# A nanobody against the Tir chaperone CesT

The starting nanobody sits with CDR3 across the target's strands, CDR2 beside a short helical stretch, and CDR1 touching both regions. The target is the Tir chaperone protein CesT from an unclassified Variovorax, possibly just one domain of it. All structures and binding effects here are model predictions, so experiments could show something different.

Target sequence: MNQEHFKEICEATAFALGHEPLLDDGRYSFSIDNVEVVLAFDATHDPDSIACYIDLGVVSPDDKARVCEQLLELNLKEHSAYGGGYAFDIGMSRAIFCTHLLDADVLDGEYIADALRTHVENTEAARRMVADPLDCEASPLEEGGDLFMAAMA

Starting nanobody: QVQLQESGGGLVQAGDSLRLSCTTSGSSLDRYLMGWFRQAPGEEREFGASINDAGITNYADSVKGRFTISRDNAKNTVYLQMNSLKAEDTAVYYCAARFAFLPLPNGDFEYWGQGTQVTVSS

Modelled complex:
Amino acid sequence: MNQEHFKEICEATAFALGHEPLLDDGRYSFSIDNVEVVLAFDATHDPDSIACYIDLGVVSPDDKARVCEQLLELNLKEHSAYGGGYAFDIGMSRAIFCTHLLDADVLDGEYIADALRTHVENTEAARRMVADPLDCEASPLEEGGDLFMAAMA
Amino acid sequence: QVQLQESGGGLVQAGDSLRLSCTTSGSSLDRYLMGWFRQAPGEEREFGASINDAGITNYADSVKGRFTISRDNAKNTVYLQMNSLKAEDTAVYYCAARFAFLPLPNGDFEYWGQGTQVTVSS
Repeated sequence: MNQEHFKEICEATAFALGHEPLLDDGRYSFSIDNVEVVLAFDATHDPDSIACYIDLGVVSPDDKARVCEQLLELNLKEHSAYGGGYAFDIGMSRAIFCTHLLDADVLDGEYIADALRTHVENTEAARRMVADPLDCEASPLEEGGDLFMAAMA
Repeated sequence: QVQLQESGGGLVQAGDSLRLSCTTSGSSLDRYLMGWFRQAPGEEREFGASINDAGITNYADSVKGRFTISRDNAKNTVYLQMNSLKAEDTAVYYCAARFAFLPLPNGDFEYWGQGTQVTVSS
């Protein structure tokens, strides 16, 4: 896959999502249910995949340690389930979900749009945790009362 | 595609203040992590300050409390206000930019200005 093919795929994906393509510096951004998703392509180091980043939100400095511990726990529980991982971008002070779309040059815009919607849906619990981390920390783990933990399992 | 141009450097006395500016062209700042780095003669380039798209700032310990980074997205400009300057602040100061929402394995900034000289005499 090359940069021109990446551009065509991203434009087809934007059409399938009902968006205008948003291009900034060779990267394409999409908004799905008010969640920012970024696709990027590195023809030199990773010519067979598209990098996919899903925004989980800004983390205040006061919450950083707690949020990062919970993101690492999610990585353990969801080990290889979605082909990606939770991460923290220190410079942006943001939690993100990082994954890749493999064999993207044989995929169409509808398939990619559905994959992005699925990733946004599957990361909703993580986004809630980032937005309100004290809620997860303030209660003892109670099997019958914690829907968040049940959804994560 | 992003081009960065620093200005505001010069020769000052210890204890003085100086404000650096970095203007961008080719893209708006509102999607970028912006930073200031510096390099003294014979030394490695070092981090000074950064400001993200949400306005959250970070500072190296050596400048914390003396330097303030700010941004004006309407003017495509990032500022570094340097107060209480010391001789050890003498360096070439570089503006740098990194696209938001793209975590690089090494955290590198993608775009760099040409630098502006700051010289602090005692």

Numbering is sequential along each chain, with no antibody scheme. The binder's Arg31, Arg98 and Glu110 form salt bridges with the target's Glu36, Asp89 and Arg27, respectively, while Phe101 lies on the strands. Each round starts from the working design, meaning the best so far.

## CDR1 and its neighbours

Round 1 introduces asparagine in place of Arg31, lysine in place of Leu33, aspartate in place of Phe101 and histidine in place of Tyr111, and predicted affinity falls sharply. No reliable pose emerges, so the new contacts are unknown. Charging two side chains that packed against the target is a plausible cause.

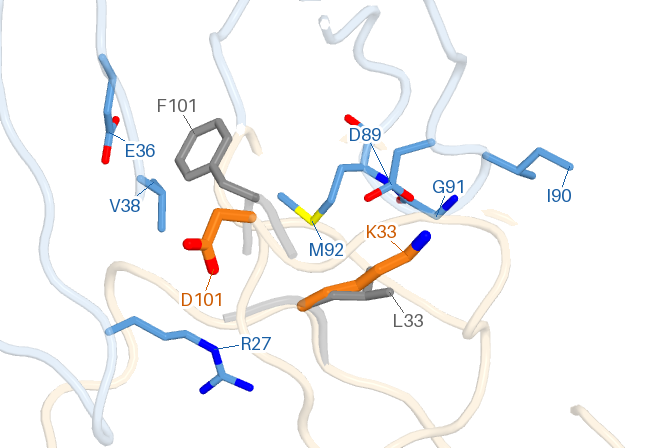
Asp101 and Lys33, laid onto the earlier pose, near target Glu36, Val38 and Met92, with old side chains gray, new ones orange and target residues blue. Each close-up shows one of several predicted models, with close polar atoms joined by dashes; the description keeps to bonds found in a majority of the models.

For valine in place of Arg31, phenylalanine in place of Leu33, isoleucine in place of Leu102 and valine in place of Glu110, the predicted binding call in round 2 is a loss. The pose shifts. Ile102 packs on target Arg27 and Val38, but that apparently cannot repay the lost salt bridges to target Glu36 and Arg27.

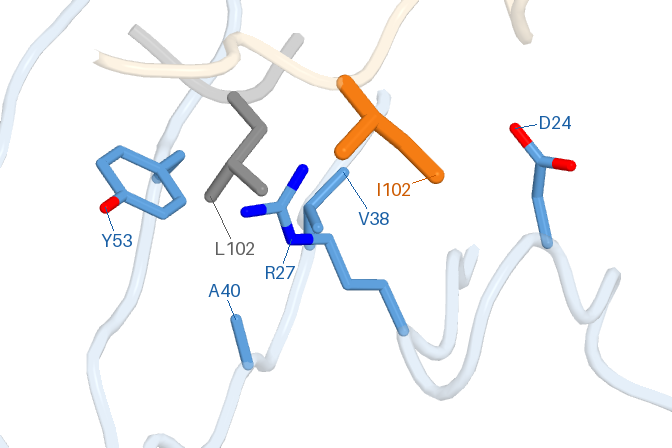
Isoleucine in place of Leu102, with target Arg27, Val38 and Tyr53.

With isoleucine in place of Arg31, leucine in place of Ala54, leucine in place of Ile56 and phenylalanine in place of Leu102, the modelled hold loosens in round 3. Ile31 cannot reproduce arginine's polar contacts with target Ser29 and Glu36, and the other replacements add little packing.

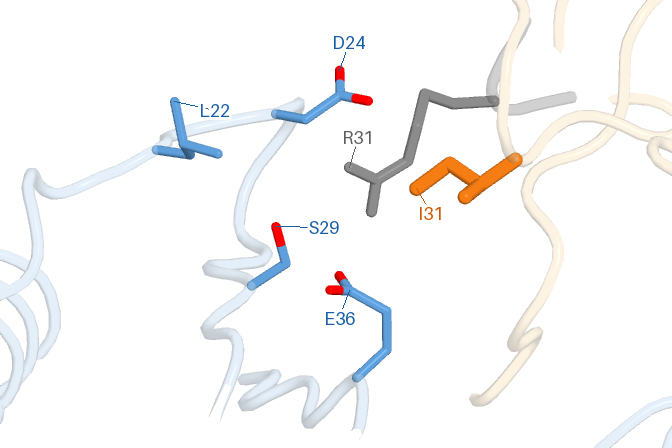
Isoleucine in place of Arg31, with target Asp24, Ser29 and Glu36.

## CDR3 on the strands

Binding after round 4, with lysine in place of Ala100 and tyrosine in place of Phe101, is predicted to be stronger. Tyr101 keeps the ring's packing and adds a hydrogen bond to target Glu36, a sensible fit for a surface mixing nonpolar and acidic groups. Lys100 still packs on target Met92, though near the like-charged Arg94. The binder's Arg31 also gains a salt bridge to target Asp24. Both replacements carry forward, with the credit unresolved.

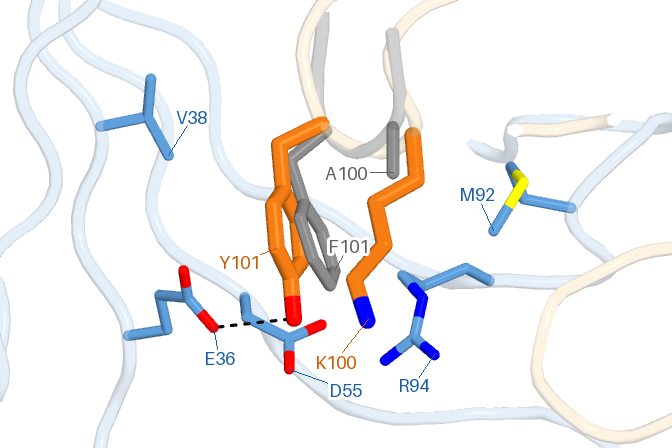
Tyr101 and Lys100, with target Glu36, Val38, Met92 and Arg94.

Introducing tyrosine in place of Phe99 and threonine in place of Pro103 raises predicted affinity in round 5. Tyr99 keeps its packing and hydrogen-bonds to target Asp24. Where proline now only grazes the target, Thr103 hydrogen-bonds to its Arg27 and packs on its Ala40 and Tyr53. The backbone of binder Leu102 also bonds to that tyrosine. Hydroxyls that add bonds without sacrificing packing seem useful here, and both replacements join the working design.

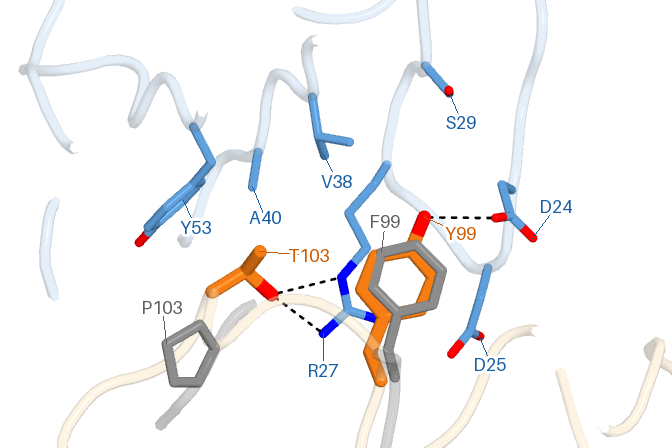
Tyr99 and Thr103, with target Asp24, Arg27, Ala40 and Tyr53.

In round 6, the computed call for aspartate in place of Ser27 and glutamate in place of Lys100 is a large loss. Asp27 makes no lasting contact. Glu100 still packs on target Met92 but sits near target Glu36, where repulsion is likely. CDR1 also loses contacts with target Asp24 and Asp25.

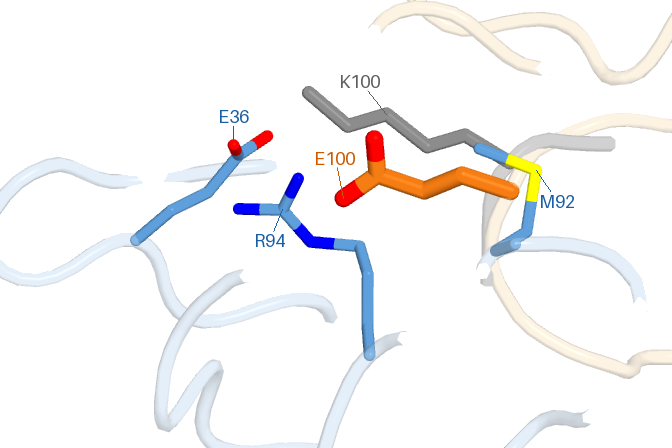
Glutamate in place of Lys100, with target Glu36, Met92 and Arg94.

With tyrosine in place of Arg98 and valine in place of Thr103, the predicted hold loosens in round 7. Tyr98 trades the salt bridge to target Asp89 for a hydrogen bond and packing. Valine resembles threonine in shape but lacks the hydroxyl that bonds to target Arg27. Either change could be responsible.

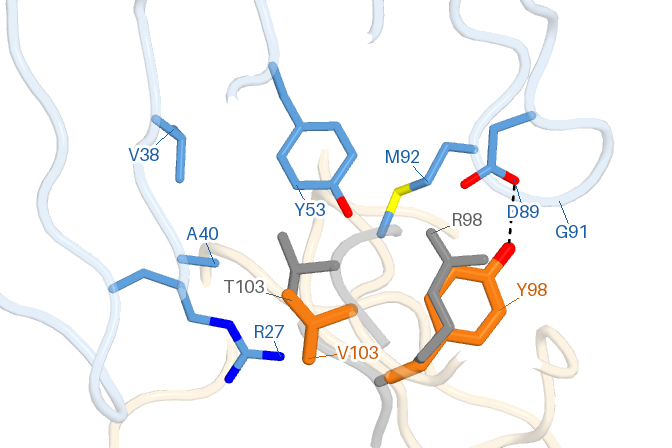
Val103 and Tyr98, with target Arg27, Tyr53 and Asp89.

## Charged and aromatic contacts of CDR3

Binding after glutamine in place of Arg98 and aspartate in place of Glu110 is modelled as much weaker in round 8. Neutral Gln98 lets go of target Asp89. The shorter Asp110 loses the bridge to target Arg27 yet stays near the like-charged Asp25, suggesting that reach matters as well as charge.

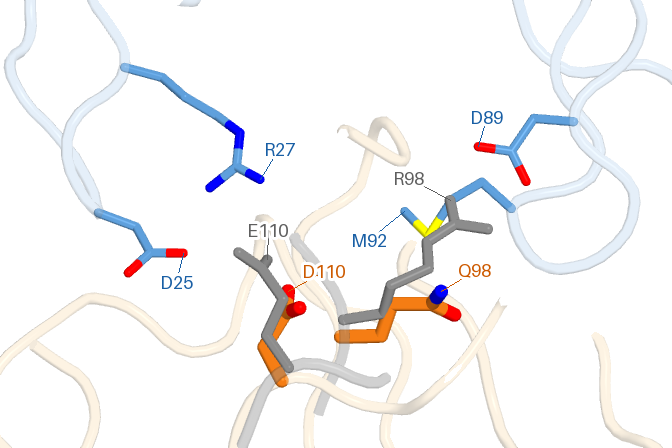
Asp110 and Gln98, with target Asp25, Arg27 and Asp89.

Round 9 introduces arginine in place of Leu33, phenylalanine in place of Tyr99, phenylalanine in place of Tyr101 and histidine in place of Glu110, and predicted affinity drops steeply. In a shifted pose, both rings still pack but lose their hydrogen bonds to the target's acids. Arg33 only brushes target Met92, and His110 makes no bridge to target Arg27.

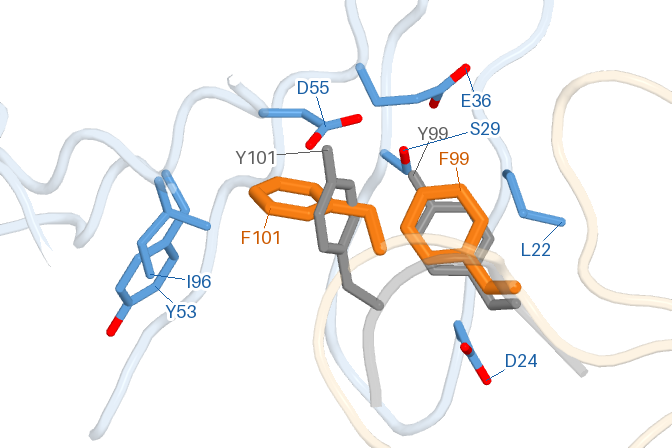
Phe101 and Phe99 near target Asp24, Glu36 and Asp55, with the old binder laid onto the new pose.

For lysine in place of Tyr32, proline in place of Asn58, aspartate in place of Leu102 and isoleucine in place of Thr103, the predicted call in round 10 is a loss. Lys32 swaps tyrosine's hydrogen bond and packing on target Asp25 for a salt bridge. Asp102 keeps the backbone bond to target Tyr53, and Pro58 stays out of contact. Ile103 packs but cannot hydrogen-bond to target Arg27, which may be part of the cost.

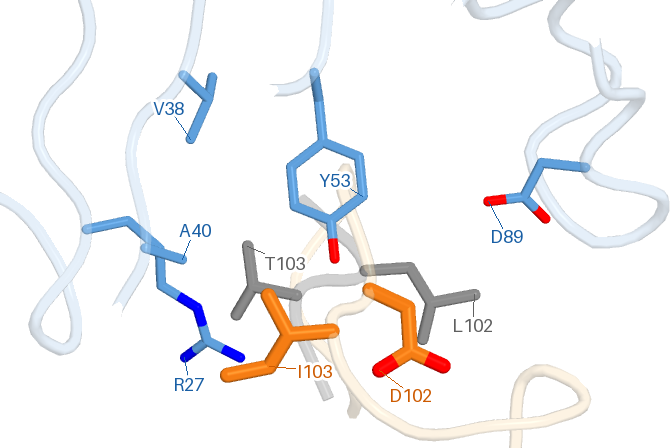
Ile103 and Asp102, with target Arg27, Ala40 and Tyr53.

With lysine in place of Tyr101 and glutamine in place of Leu104, the modelled hold loosens greatly in round 11. The pose shifts, and Gln104 gains a backbone bond to target Tyr53. Lys101 bridges to target Glu36 but abandons the target's Val38, Asp55, Arg94 and Ile96. A flexible charged chain seems a poor substitute for a broad ring.

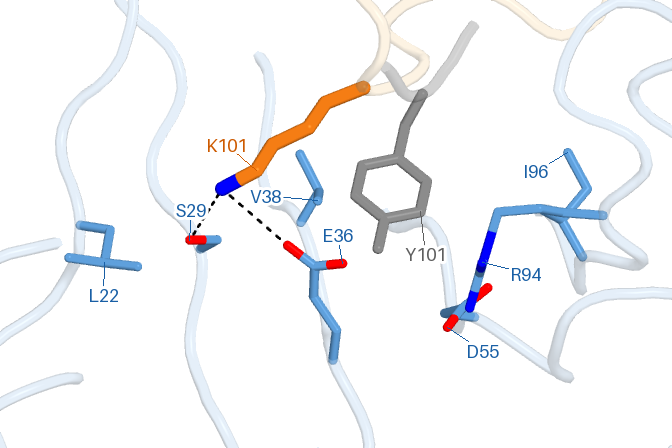
Lysine in place of Tyr101, with target Glu36, Val38, Asp55 and Ile96.

Binding after serine in place of Lys100, phenylalanine in place of Tyr101, phenylalanine in place of Leu102 and alanine in place of Thr103 is predicted to be far weaker in round 12. Ser100 still touches target Met92, and Phe102 adds packing. However, the hydrogen bonds from positions 101 and 103 vanish, so extra nonpolar contact apparently does not compensate.

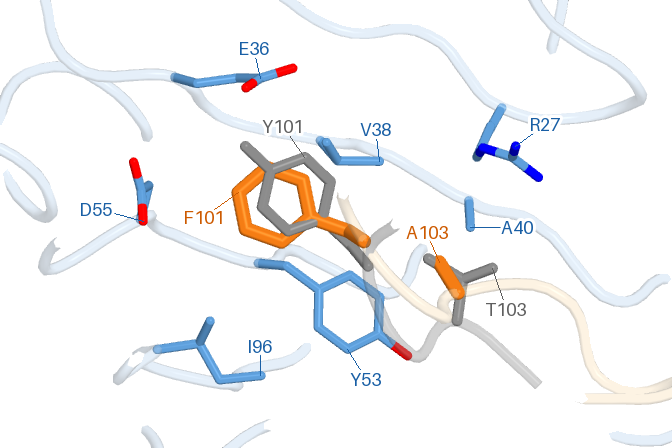
Phe101 and Ala103, with target Arg27, Glu36, Tyr53 and Asp55.

Introducing arginine in place of Lys100 and aspartate in place of Thr103 lowers predicted affinity in round 13. Arg100 gains a bridge to target Glu36 but presses against the positive Arg94. Despite its charge, Asp103 forms no bridge to target Arg27, and it loses threonine's hydrogen bond there.

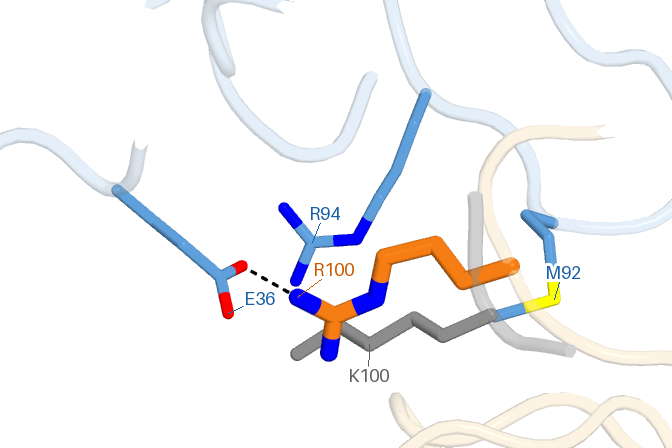
Arginine in place of Lys100, with target Glu36, Met92 and Arg94.

In round 14, the computed call for aspartate in place of Glu110 and serine in place of Tyr111 is a loss. Asp110 again misses target Arg27. Ser111 has a hydroxyl, but is probably too short to reach target Asp25 as tyrosine did.

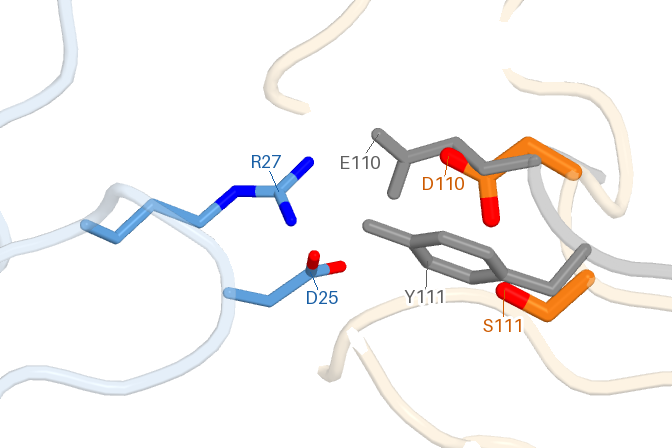
Asp110 and Ser111, with target Asp25 and Arg27.

## The loops around target Met92 and Asp24

With glutamate in place of Asp30, glycine in place of Lys100, valine in place of Thr103 and serine in place of Pro105, the predicted hold loosens in round 15. Glu30 and Ser105 make no lasting contact. Gly100 has no side chain to lay on target Met92, and Val103 again gives up the bond to target Arg27.

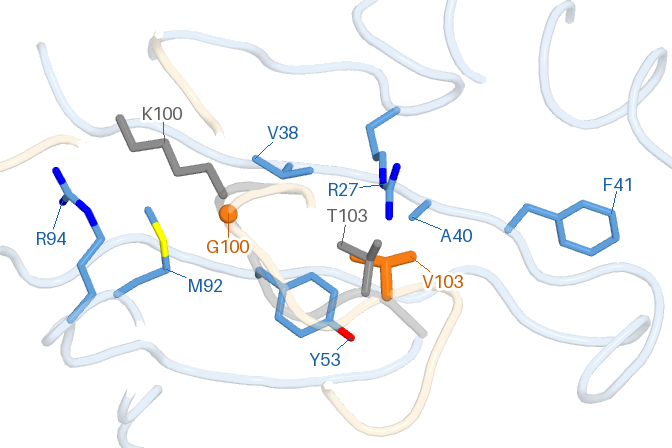
Val103 and Gly100, with target Arg27, Tyr53 and Met92.

Binding after asparagine in place of Arg31, aspartate in place of Asn52, arginine in place of Lys100 and valine in place of Leu102 is modelled as much weaker in round 16. Asn31 manages a hydrogen bond where arginine bridged target Asp24 and Glu36. Asp52 loses the bond to target Met92's backbone. Arg100's bridge to target Glu36 and Val102's new packing apparently fall short of making up for this.

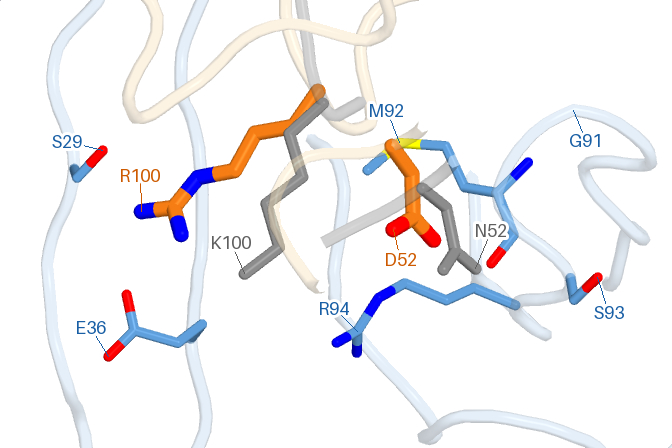
Arg100 and Asp52, with target Glu36, Met92 and Arg94.

Round 17 introduces isoleucine in place of Leu29, serine in place of Asn52, aspartate in place of Gly55 and glycine in place of Asn106, and predicted affinity rises. Ser52 keeps the packing on target Met92 but loses the backbone hydrogen bond, and the others make no lasting target contact. The contacts do not explain this gain. All four replacements carry forward.

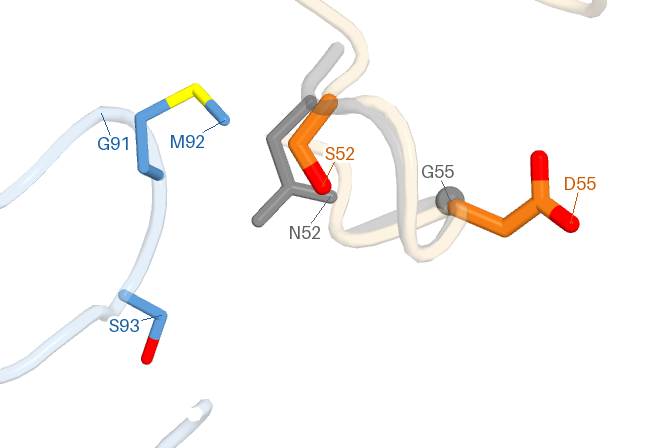
The binder's Ser52 and Asp55, with target Gly91, Met92 and Ser93.

For leucine in place of Arg31 and aspartate in place of Tyr99, the predicted call in round 18 is a large loss. Leu31 forfeits the bridges to target Asp24 and Glu36. Asp99 bridges to target Arg27 but gives up tyrosine's contacts with target Asp24 and Asp25, probably a poor trade beside so much negative charge.

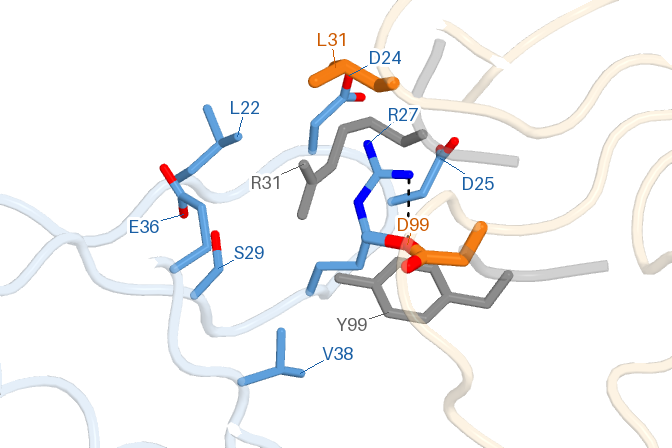
Asp99 and Leu31, with target Asp24, Asp25, Arg27 and Glu36.

## What this target wants

The best design overall combines the replacements from rounds 4, 5 and 17. Its modelled interface is confident, and it is predicted to bind far better than the start.

Final nanobody: QVQLQESGGGLVQAGDSLRLSCTTSGSSIDRYLMGWFRQAPGEEREFGASISDADITNYADSVKGRFTISRDNAKNTVYLQMNSLKAEDTAVYYCAARYKYLTLPGGDFEYWGQGTQVTVSS

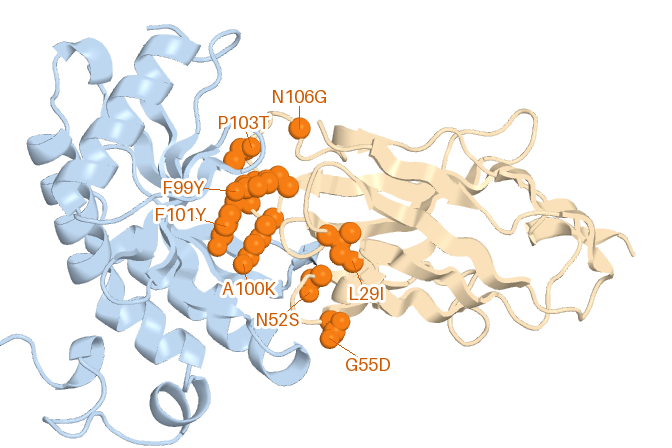
The final complex, target pale blue and binder pale orange, with side chains that differ from the start as orange spheres.

The predictions favor side chains that both pack and hydrogen-bond: Tyr99 against target Asp24, Tyr101 over target Glu36, Val38 and Ile96, Thr103 between target Arg27 and Tyr53, and Tyr32 and Tyr111 on target Asp25.

They also favor long charged side chains: Arg31 for target Asp24 and Glu36, Arg98 for target Asp89, and Glu110 for target Arg27. Lys100 bridges to target Glu36 in the final model and joins the binder's Leu33 and Ser52 in packing on target Met92.

The predictions argue against removing the hydroxyls at binder positions 99, 101 and 103, shortening Glu110, neutralizing Arg31 or Arg98, or putting acids at positions 99 to 101. A new salt bridge is not enough if existing packing and hydrogen bonds go with it. Since every round changes several residues, these preferences are inferences from combinations.